# Editing a minibinder against an AraC-type domain

The starting design was an 85-residue helical minibinder that lay against a largely nonpolar surface of its target, an AraC-type arabinose-binding/dimerisation domain-containing protein from Alphaproteobacteria. The sequence shown may be just one domain of that protein.

Target: MKESLPTVPAVCVYAGKDGLSHLADVELPALAQVTDEDGMVRFVGSTGATVMGFVVGTGRTGEDWHRAGMAGLSIVVSGGWEIEAGSGDRRHLETGSVLLMLDTEGQGHRAHPLGDGRCTVLGVGIDEATRAAFALLVPAR

Starting binder: DRRELLDAFGLMLSAVIRRFSDELSEEEMNILKSMQRYYFNLDEDDDYREYLVEAARIMFSYLRADGFDDEDIETFRKVLKKLKR

In silico complex, binder last:
């Protein structure tokens, strides 16, 4: 029997039962193992995406509390980003970091560009099945 | 279409394995991992219904016991229902 599928580390912001958002570390699993004709193994994955876009944050972007418009992934393409949860937790996300946004309800979160006040983020919406599966990976709720 | 459903099921299975890794028995874990490997390595229309039923039974047992959100459990159920067709 083969080993478990590899994962991609991410930070998740989610809505707690207390109405506040919280931060957690999660491991996003790959979907498939593919073996080529030479017996070499690769781990690949795809999932349903709804919409994609870039956000360039400058100073005041995300300064007020807001919810995720839809469940999705945010990947920091350049610069850095600090995510502030309603719980009071904060997490610095550097270039290459992945944020899983699940706080479509509740208070939401705030986001602050780091450094010179610029941050470029690639946002990718995920479909409902993917959202539900990722939600299972969030620790205590 | 059908490939999307299989990918969704694969993700659901991987999430259950990770979430309940400390709680699954060795036998249950072996069943889920066998389905995970079997499912992902098949590009053809193989007969996977027997494996799907057994894996689903284990998954939903743990999801219900955990108190996982009912709407999310229903999302998982809809995927499996469509795959059984």
């Amino acid at each position: 029997m083969k080993e478990s599928l590899p994962t991609v580390p991410a930070v998740c912001v989610y809505a707690g039962k207390d109405g506040l958002s919280h931060l957690a570390d999660v491991e996003l699993p790959a979907l498939a193992q593919v073996t080529d004709e030479d017996g070499m193994v690769r781990f690949v994955g795809s999932t349903g995406a709804t919409v994609m876009g870039f956000v360039v944050g400058t100073g005041r972007t995300g300064e007020d509390w807001h919810r995720a418009g839809m469940a999705g992934l945010s990947i920091v393409v350049s610069g850095g980003w600090e995510i502030e949860a309603g719980s009071g937790d904060r997490r610095h996300l550097e270039t290459g970091s992945v944020l899983l946004m699940l706080d479509t309800e509740g208070q939401g979160h705030r986001a602050h560009p780091l450094g010179d006040g610029r941050c470029t983020v690639l946002g990718v919406g995920i479909d409902e099945a993917t959202r539900a599966a990722f939600a299972l990976l969030v620790p205590a709720r | 279409d059908r490939r999307e459903l299989l990918d969704a099921f694969g993700l659901m299975l991987s999430a259950v394995i990770r979430r309940f890794s400390d709680e699954l028995s060795e036998e249950e874990m072996n069943i889920l991992k066998s389905m995970q490997r079997y499912y992902f390595n098949l590009d053809e229309d193989d007969d996977y219904r027997e494996y799907l039923v057994e894996a689903a039974r284990i998954m939903f047992s743990y999801l219900r016991a955990d108190g996982f959100d009912d709407e999310d459990i229903e999302t998982f159920r809809k995927v499996l229902k469509k795959l059984k067709r």

All structures and all shifts in binding described here came from computation, not experiment.

Binder helices 1 and 4 flanked the target helix running from E128 to L137. Binder L11 sat among target P29, L31, T130, A133 and F134, while several binder side chains converged on target L136. Helix 2 reached toward the target's N-terminus. Each step applied edits to the baseline, the best binder so far.

## Helix 1 and its neighbours

In step 1, L11→F/F40→Y underperformed the baseline in silico. The ring at 11 reached the target's G45–T47 loop but gave up the leucine's contacts with T130 and A133. On helix 2, tyrosine kept target A32 and lost L5. The new side chains may have fitted their nonpolar surroundings less well.

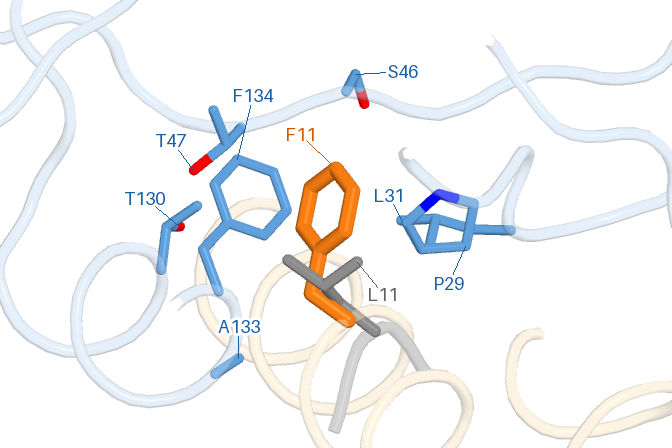
L11→F is shown near target P29, T47 and F134, with the old side chain gray, the new one orange and target residues blue. Throughout, dashed lines are the polar contacts of just the one model drawn; only those that persist from model to model count as bonds in the text.

Step 2, A15→T/R19→K, made predicted affinity much lower, and the complex could not be modelled reliably. Binder A15 had faced target A133 and L137, and R19 had lain against L136. Threonine brought a hydroxyl and a helix-unfriendly branch into a nonpolar spot, a plausible cost, though lysine may have contributed.

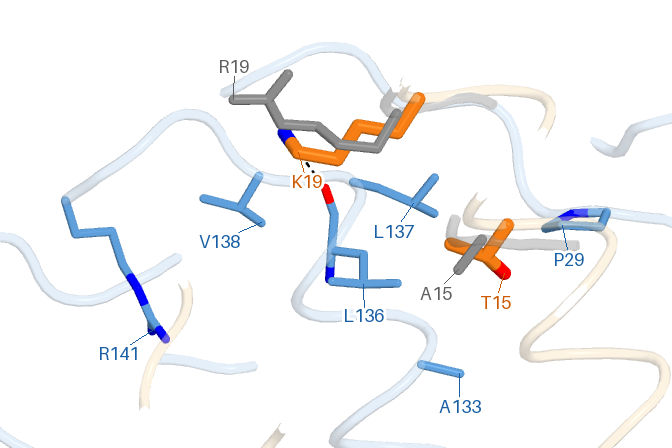
A15→T/R19→K is shown with target A133, L136 and L137.

With D7→E/F76→L in step 3, predicted affinity was lower. Glutamate preserved the hydrogen bond to target S46 but no longer touched L31. On helix 4, leucine met the same target residues as phenylalanine had: A132, A133 and L136. Binder A15, V16 and R18 each lost a contact, suggesting that helix 1 sat less snugly.

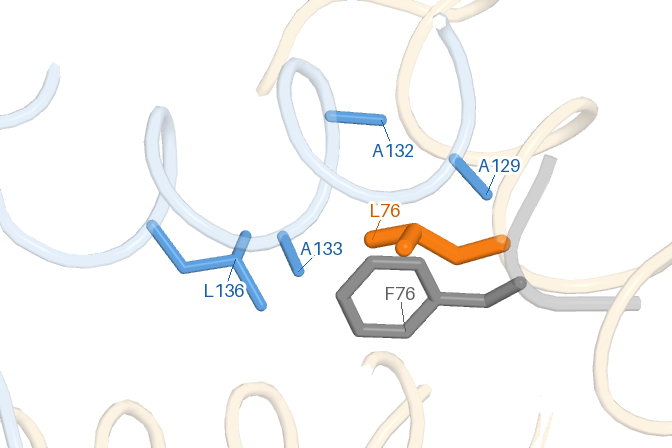
F76→L is shown beside target A132, A133 and L136.

S14→F/R37→Y, step 4, underperformed in silico. Serine had touched only target P29, whereas phenylalanine also covered T7 and L137. Position 37, which had grazed target E3 and Q33, now met K2. Against these gains, binder A15, V16 and R18 lost contacts, and neither edit could be singled out as the cause.

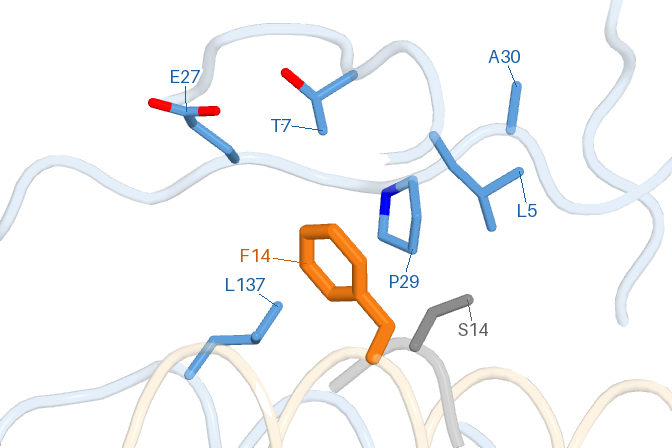
S14→F is shown among target T7, P29 and L137.

Predicted affinity was lower for D7→S/F76→L in step 5. Serine hydrogen-bonded to the backbone of target S46 and lost L31, while leucine again kept the partners of F76. The binder shifted, taking A15 away from target A133 and L137. F76→L was shared with step 3, hinting that the smaller side chain supported the interface less well, although both steps also replaced D7.

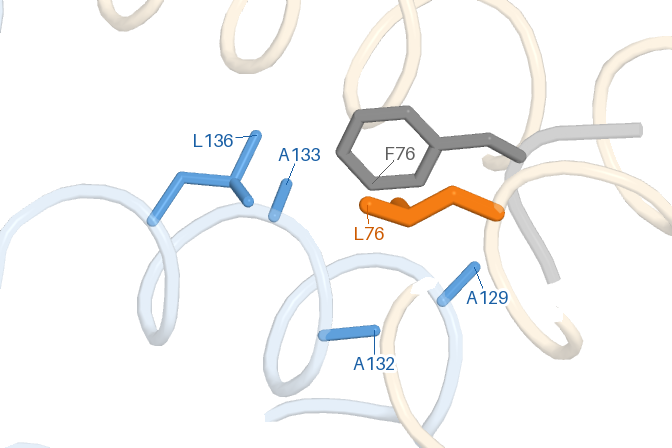
F76→L is shown with target A129, A132, A133 and L136.

## The rim: helices 1 and 2 and the loop

Step 6 introduced R18→E/Q36→A and underperformed by a wide margin in silico. No dependable binding arrangement emerged. Binder R18 had rested against target T7 and L137, and Q36 against L5. One edit reversed a charge near target E27, and the other removed most of a contacting side chain.

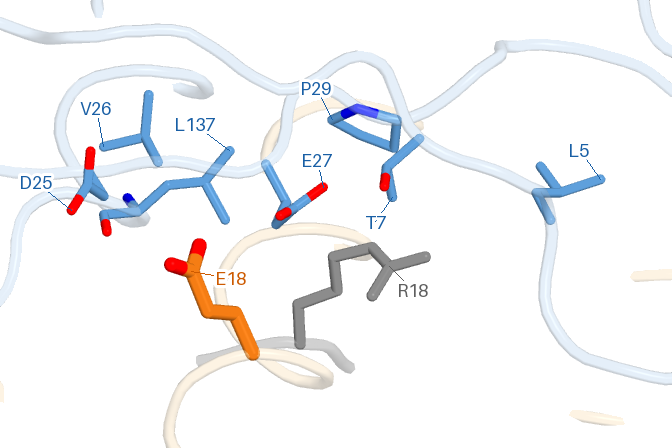
R18→E is shown near target T7, E27 and L137, with the variant overlaid on the baseline's pose.

R18→E/R37→Q, step 7, left predicted affinity about the same. Glutamate retained target L137 but not T7, and glutamine at 37 found no lasting partner. The charge reversal at 18 was therefore tolerable in this pairing, which suggested that losing Q36 had mattered in step 6.

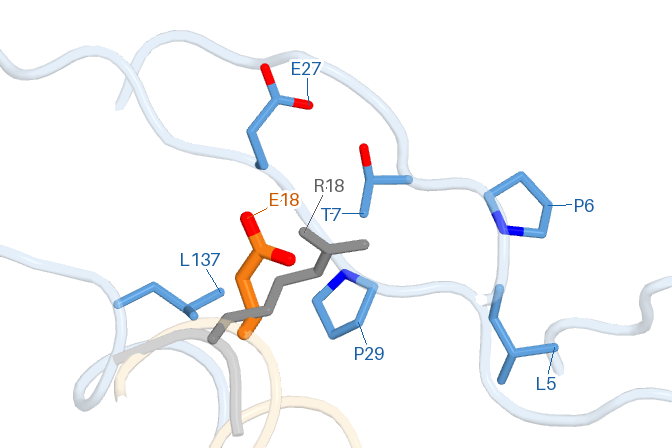
R18→E is shown with target T7, P29 and L137.

For R19→F/N30→M in step 8, predicted affinity was far lower, and the binder's placement became uncertain. Binder N30 had made no consistent contact, while R19 had leaned on target L136. A rigid ring may have suited that edge less than arginine's flexible chain, but an indirect effect of methionine remained possible.

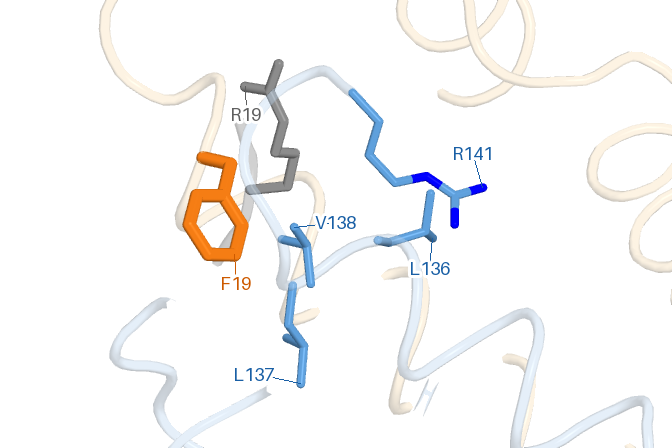
R19→F is shown beside target L136, L137 and V138.

Step 9, D7→E/F68→P, underperformed heavily in silico and gave no credible complex. From the binder's loop, F68 had covered target A135 and L136. Proline removed that ring and constrained the backbone. Because D7→E had been compatible with a bound model in step 3, proline was the likelier culprit.

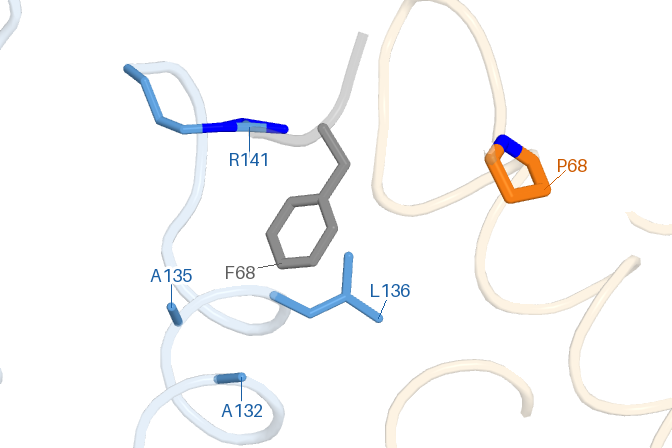
F68→P is shown near target A135 and L136, with the variant overlaid on the baseline's pose.

K33→R/F76→Y lowered predicted affinity in step 10. Arginine on helix 2 only brushed target E3 and S4, much as lysine had brushed S4. Tyrosine kept target A132 and L136 but lost A133. Binder M12 gained contacts while L11, A15 and V16 lost some, perhaps because the added hydroxyl was awkward in this nonpolar seam.

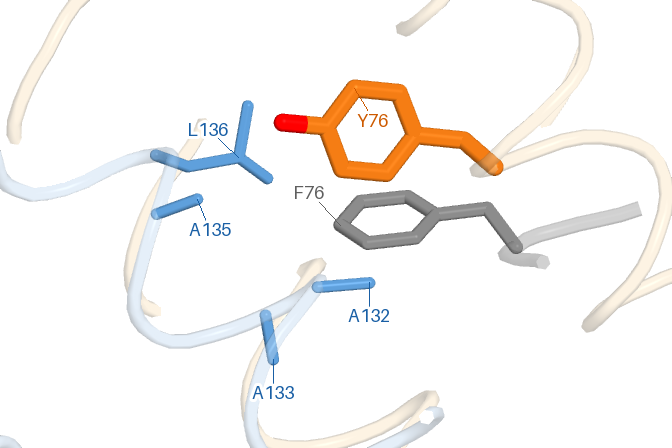
F76→Y is shown against target A132, A133 and L136.

In step 11, A15→D/Q36→V underperformed drastically in silico, leaving no trustworthy model of the complex. Aspartate put a charge where alanine had met target A133 and L137, and burying a charge without a partner is usually costly. Valine also shortened the side chain that had reached target L5, so the blame could not be divided.

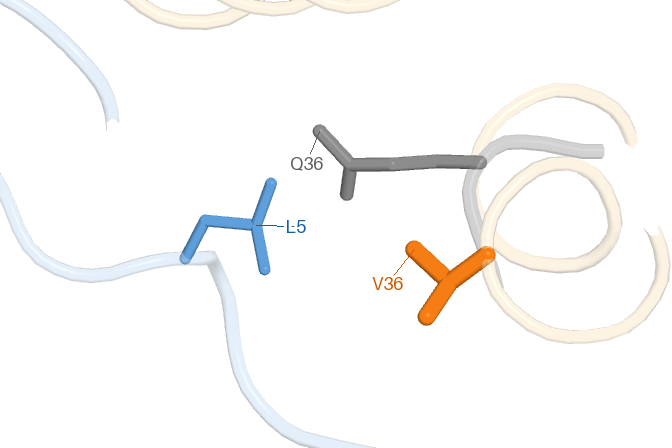
Q36→V is shown near target L5, with the variant overlaid on the baseline's pose.

Predicted affinity was lower after step 12, R18→E/F68→Y. Glutamate this time kept target T7 and lost L137. Tyrosine retained target L136, reached P139 and A140, and hydrogen-bonded to the backbone of A135 and V138. Meanwhile binder A15 lost target A133, and V16 lost L136. The new bonds at the rim apparently did not compensate for the other changes.

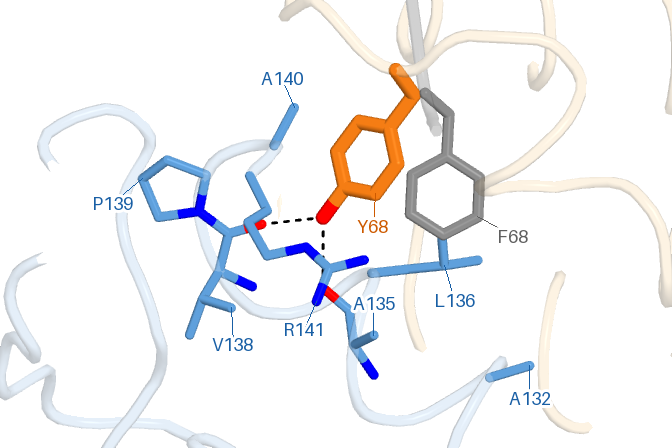
F68→Y is shown with target A135, V138, P139 and A140.

D7→Y/R37→F, step 13, brought a steep fall in predicted affinity, and no convincing arrangement was found. Binder D7 had touched target L31 and hydrogen-bonded to S46, whereas R37 had been peripheral. Tyrosine may have crowded the target loop, but the old contacts alone could not explain so large a loss.

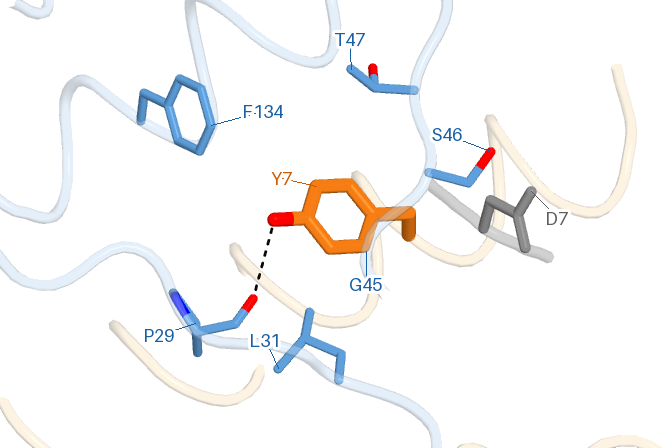
D7→Y is shown near target L31, G45, S46 and T47.

## Helices 1 and 4 along the target helix

Step 14, A8→N/T75→V, outperformed the baseline in silico. Alanine had only skimmed target A129, and asparagine settled against it. Valine kept threonine's contacts with target E128 and A132 and added A129. Exchanging a hydroxyl for a methyl plausibly suited this alanine-rich face, although neither edit was tested alone. Both were carried forward.

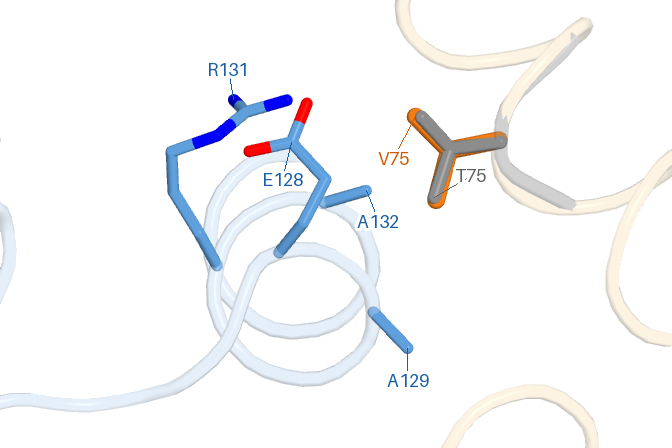
T75→V is shown beside target E128, A129 and A132.

F20→Q/F76→G underperformed that baseline severely in silico in step 15, and the binder could no longer be placed with confidence. Binder F20 had covered target L136, and F76 had lain against A132 and A133. Removing both rings probably emptied much of the hydrophobic interface, and glycine may also have weakened helix 4. The edits were dropped.

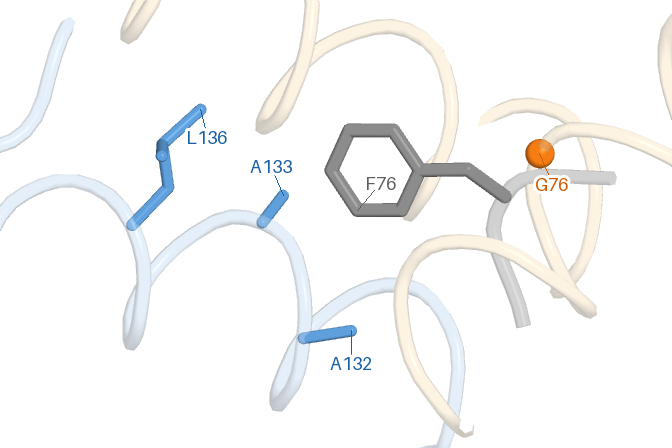
F76→G is shown near target A132, A133 and L136, with the variant overlaid on the baseline's pose.

With S14→F/D72→Y in step 16, predicted affinity was higher. Phenylalanine extended from target P29 to L5, T7 and L137. Binder D72 had formed a salt bridge with target R131 but sat near the like-charged E128. Tyrosine removed that repulsion, hydrogen-bonded to R131 and lay along R131, A132 and A135. The binder shifted, with L11 leaving target L31 and meeting P29 and T47. Since S14→F had been part of an unfavorable pair in step 4, any benefit from it seemed to depend on context. Both edits joined the baseline.

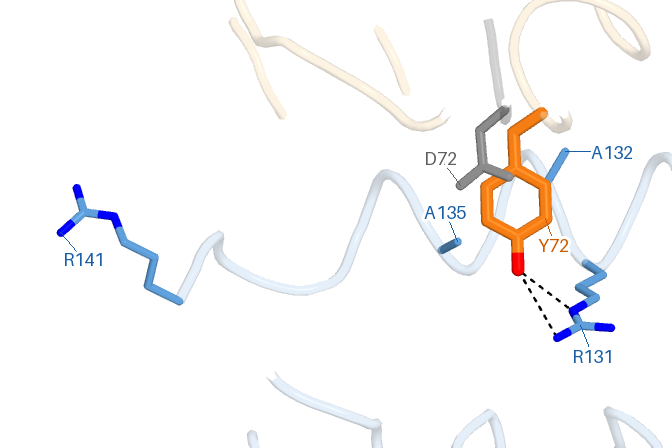
D72→Y is shown with target R131, A132 and A135.

A15→L/E71→R, step 17, outperformed the updated baseline in silico, and both edits were kept. Leucine retained alanine's contacts with target A133, L136 and L137 and reached P29 and F134, while binder F14 and R18 lost L137 and F20 lost L136. Position 15 evidently had room, so the earlier trouble with threonine and aspartate may have reflected polarity or poor helix formation more than size. On helix 4, E71 had lacked a stable partner, whereas arginine formed a salt bridge with target E105. Either edit, or both, could have supplied the gain.

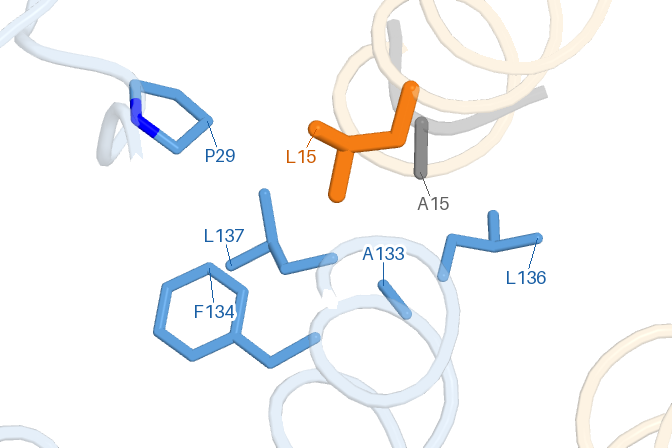
A15→L is shown among target P29, A133, F134, L136 and L137.

## The interface as a whole

The best design carried A8→N/S14→F/A15→L/E71→R/D72→Y/T75→V. Its predicted affinity was far higher than that of the starting binder, and its interface was modelled with confidence.

Final binder: DRRELLDNFGLMLFLVIRRFSDELSEEEMNILKSMQRYYFNLDEDDDYREYLVEAARIMFSYLRADGFDDRYIEVFRKVLKKLKR

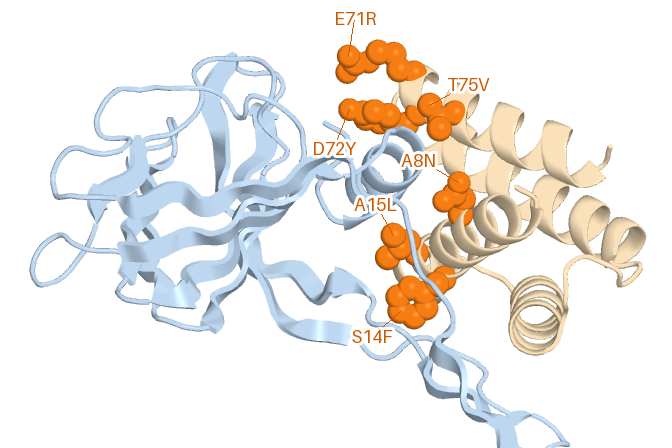
The whole final complex is shown with the target pale blue, the binder pale orange and side chains that differ from the start as orange spheres.

The predictions favored nonpolar coverage of target P29 and the helix face from A129 to L137, though paired edits left each position's preference an inference. On binder helix 1, that meant leucines at 11 and 15, with phenylalanine at 14 in the right company. On helix 4, it meant valine at 75, tyrosine at 72 beside target R131, and phenylalanine at 76. Binder F68 in the loop and F40 on helix 2 extended the cover to target A135 and the N-terminus.

At the edges, the favored design had asparagine at binder position 8, arginine at 71 facing target E105, and the original D7, R19 and Q36. The predictions argued against polar or charged side chains at 15, any tested replacement of F76, proline at 68, a ring at 7 or 11, and shortening Q36. Extra contacts at the rim were not enough when helix 1 lost contact with the target helix.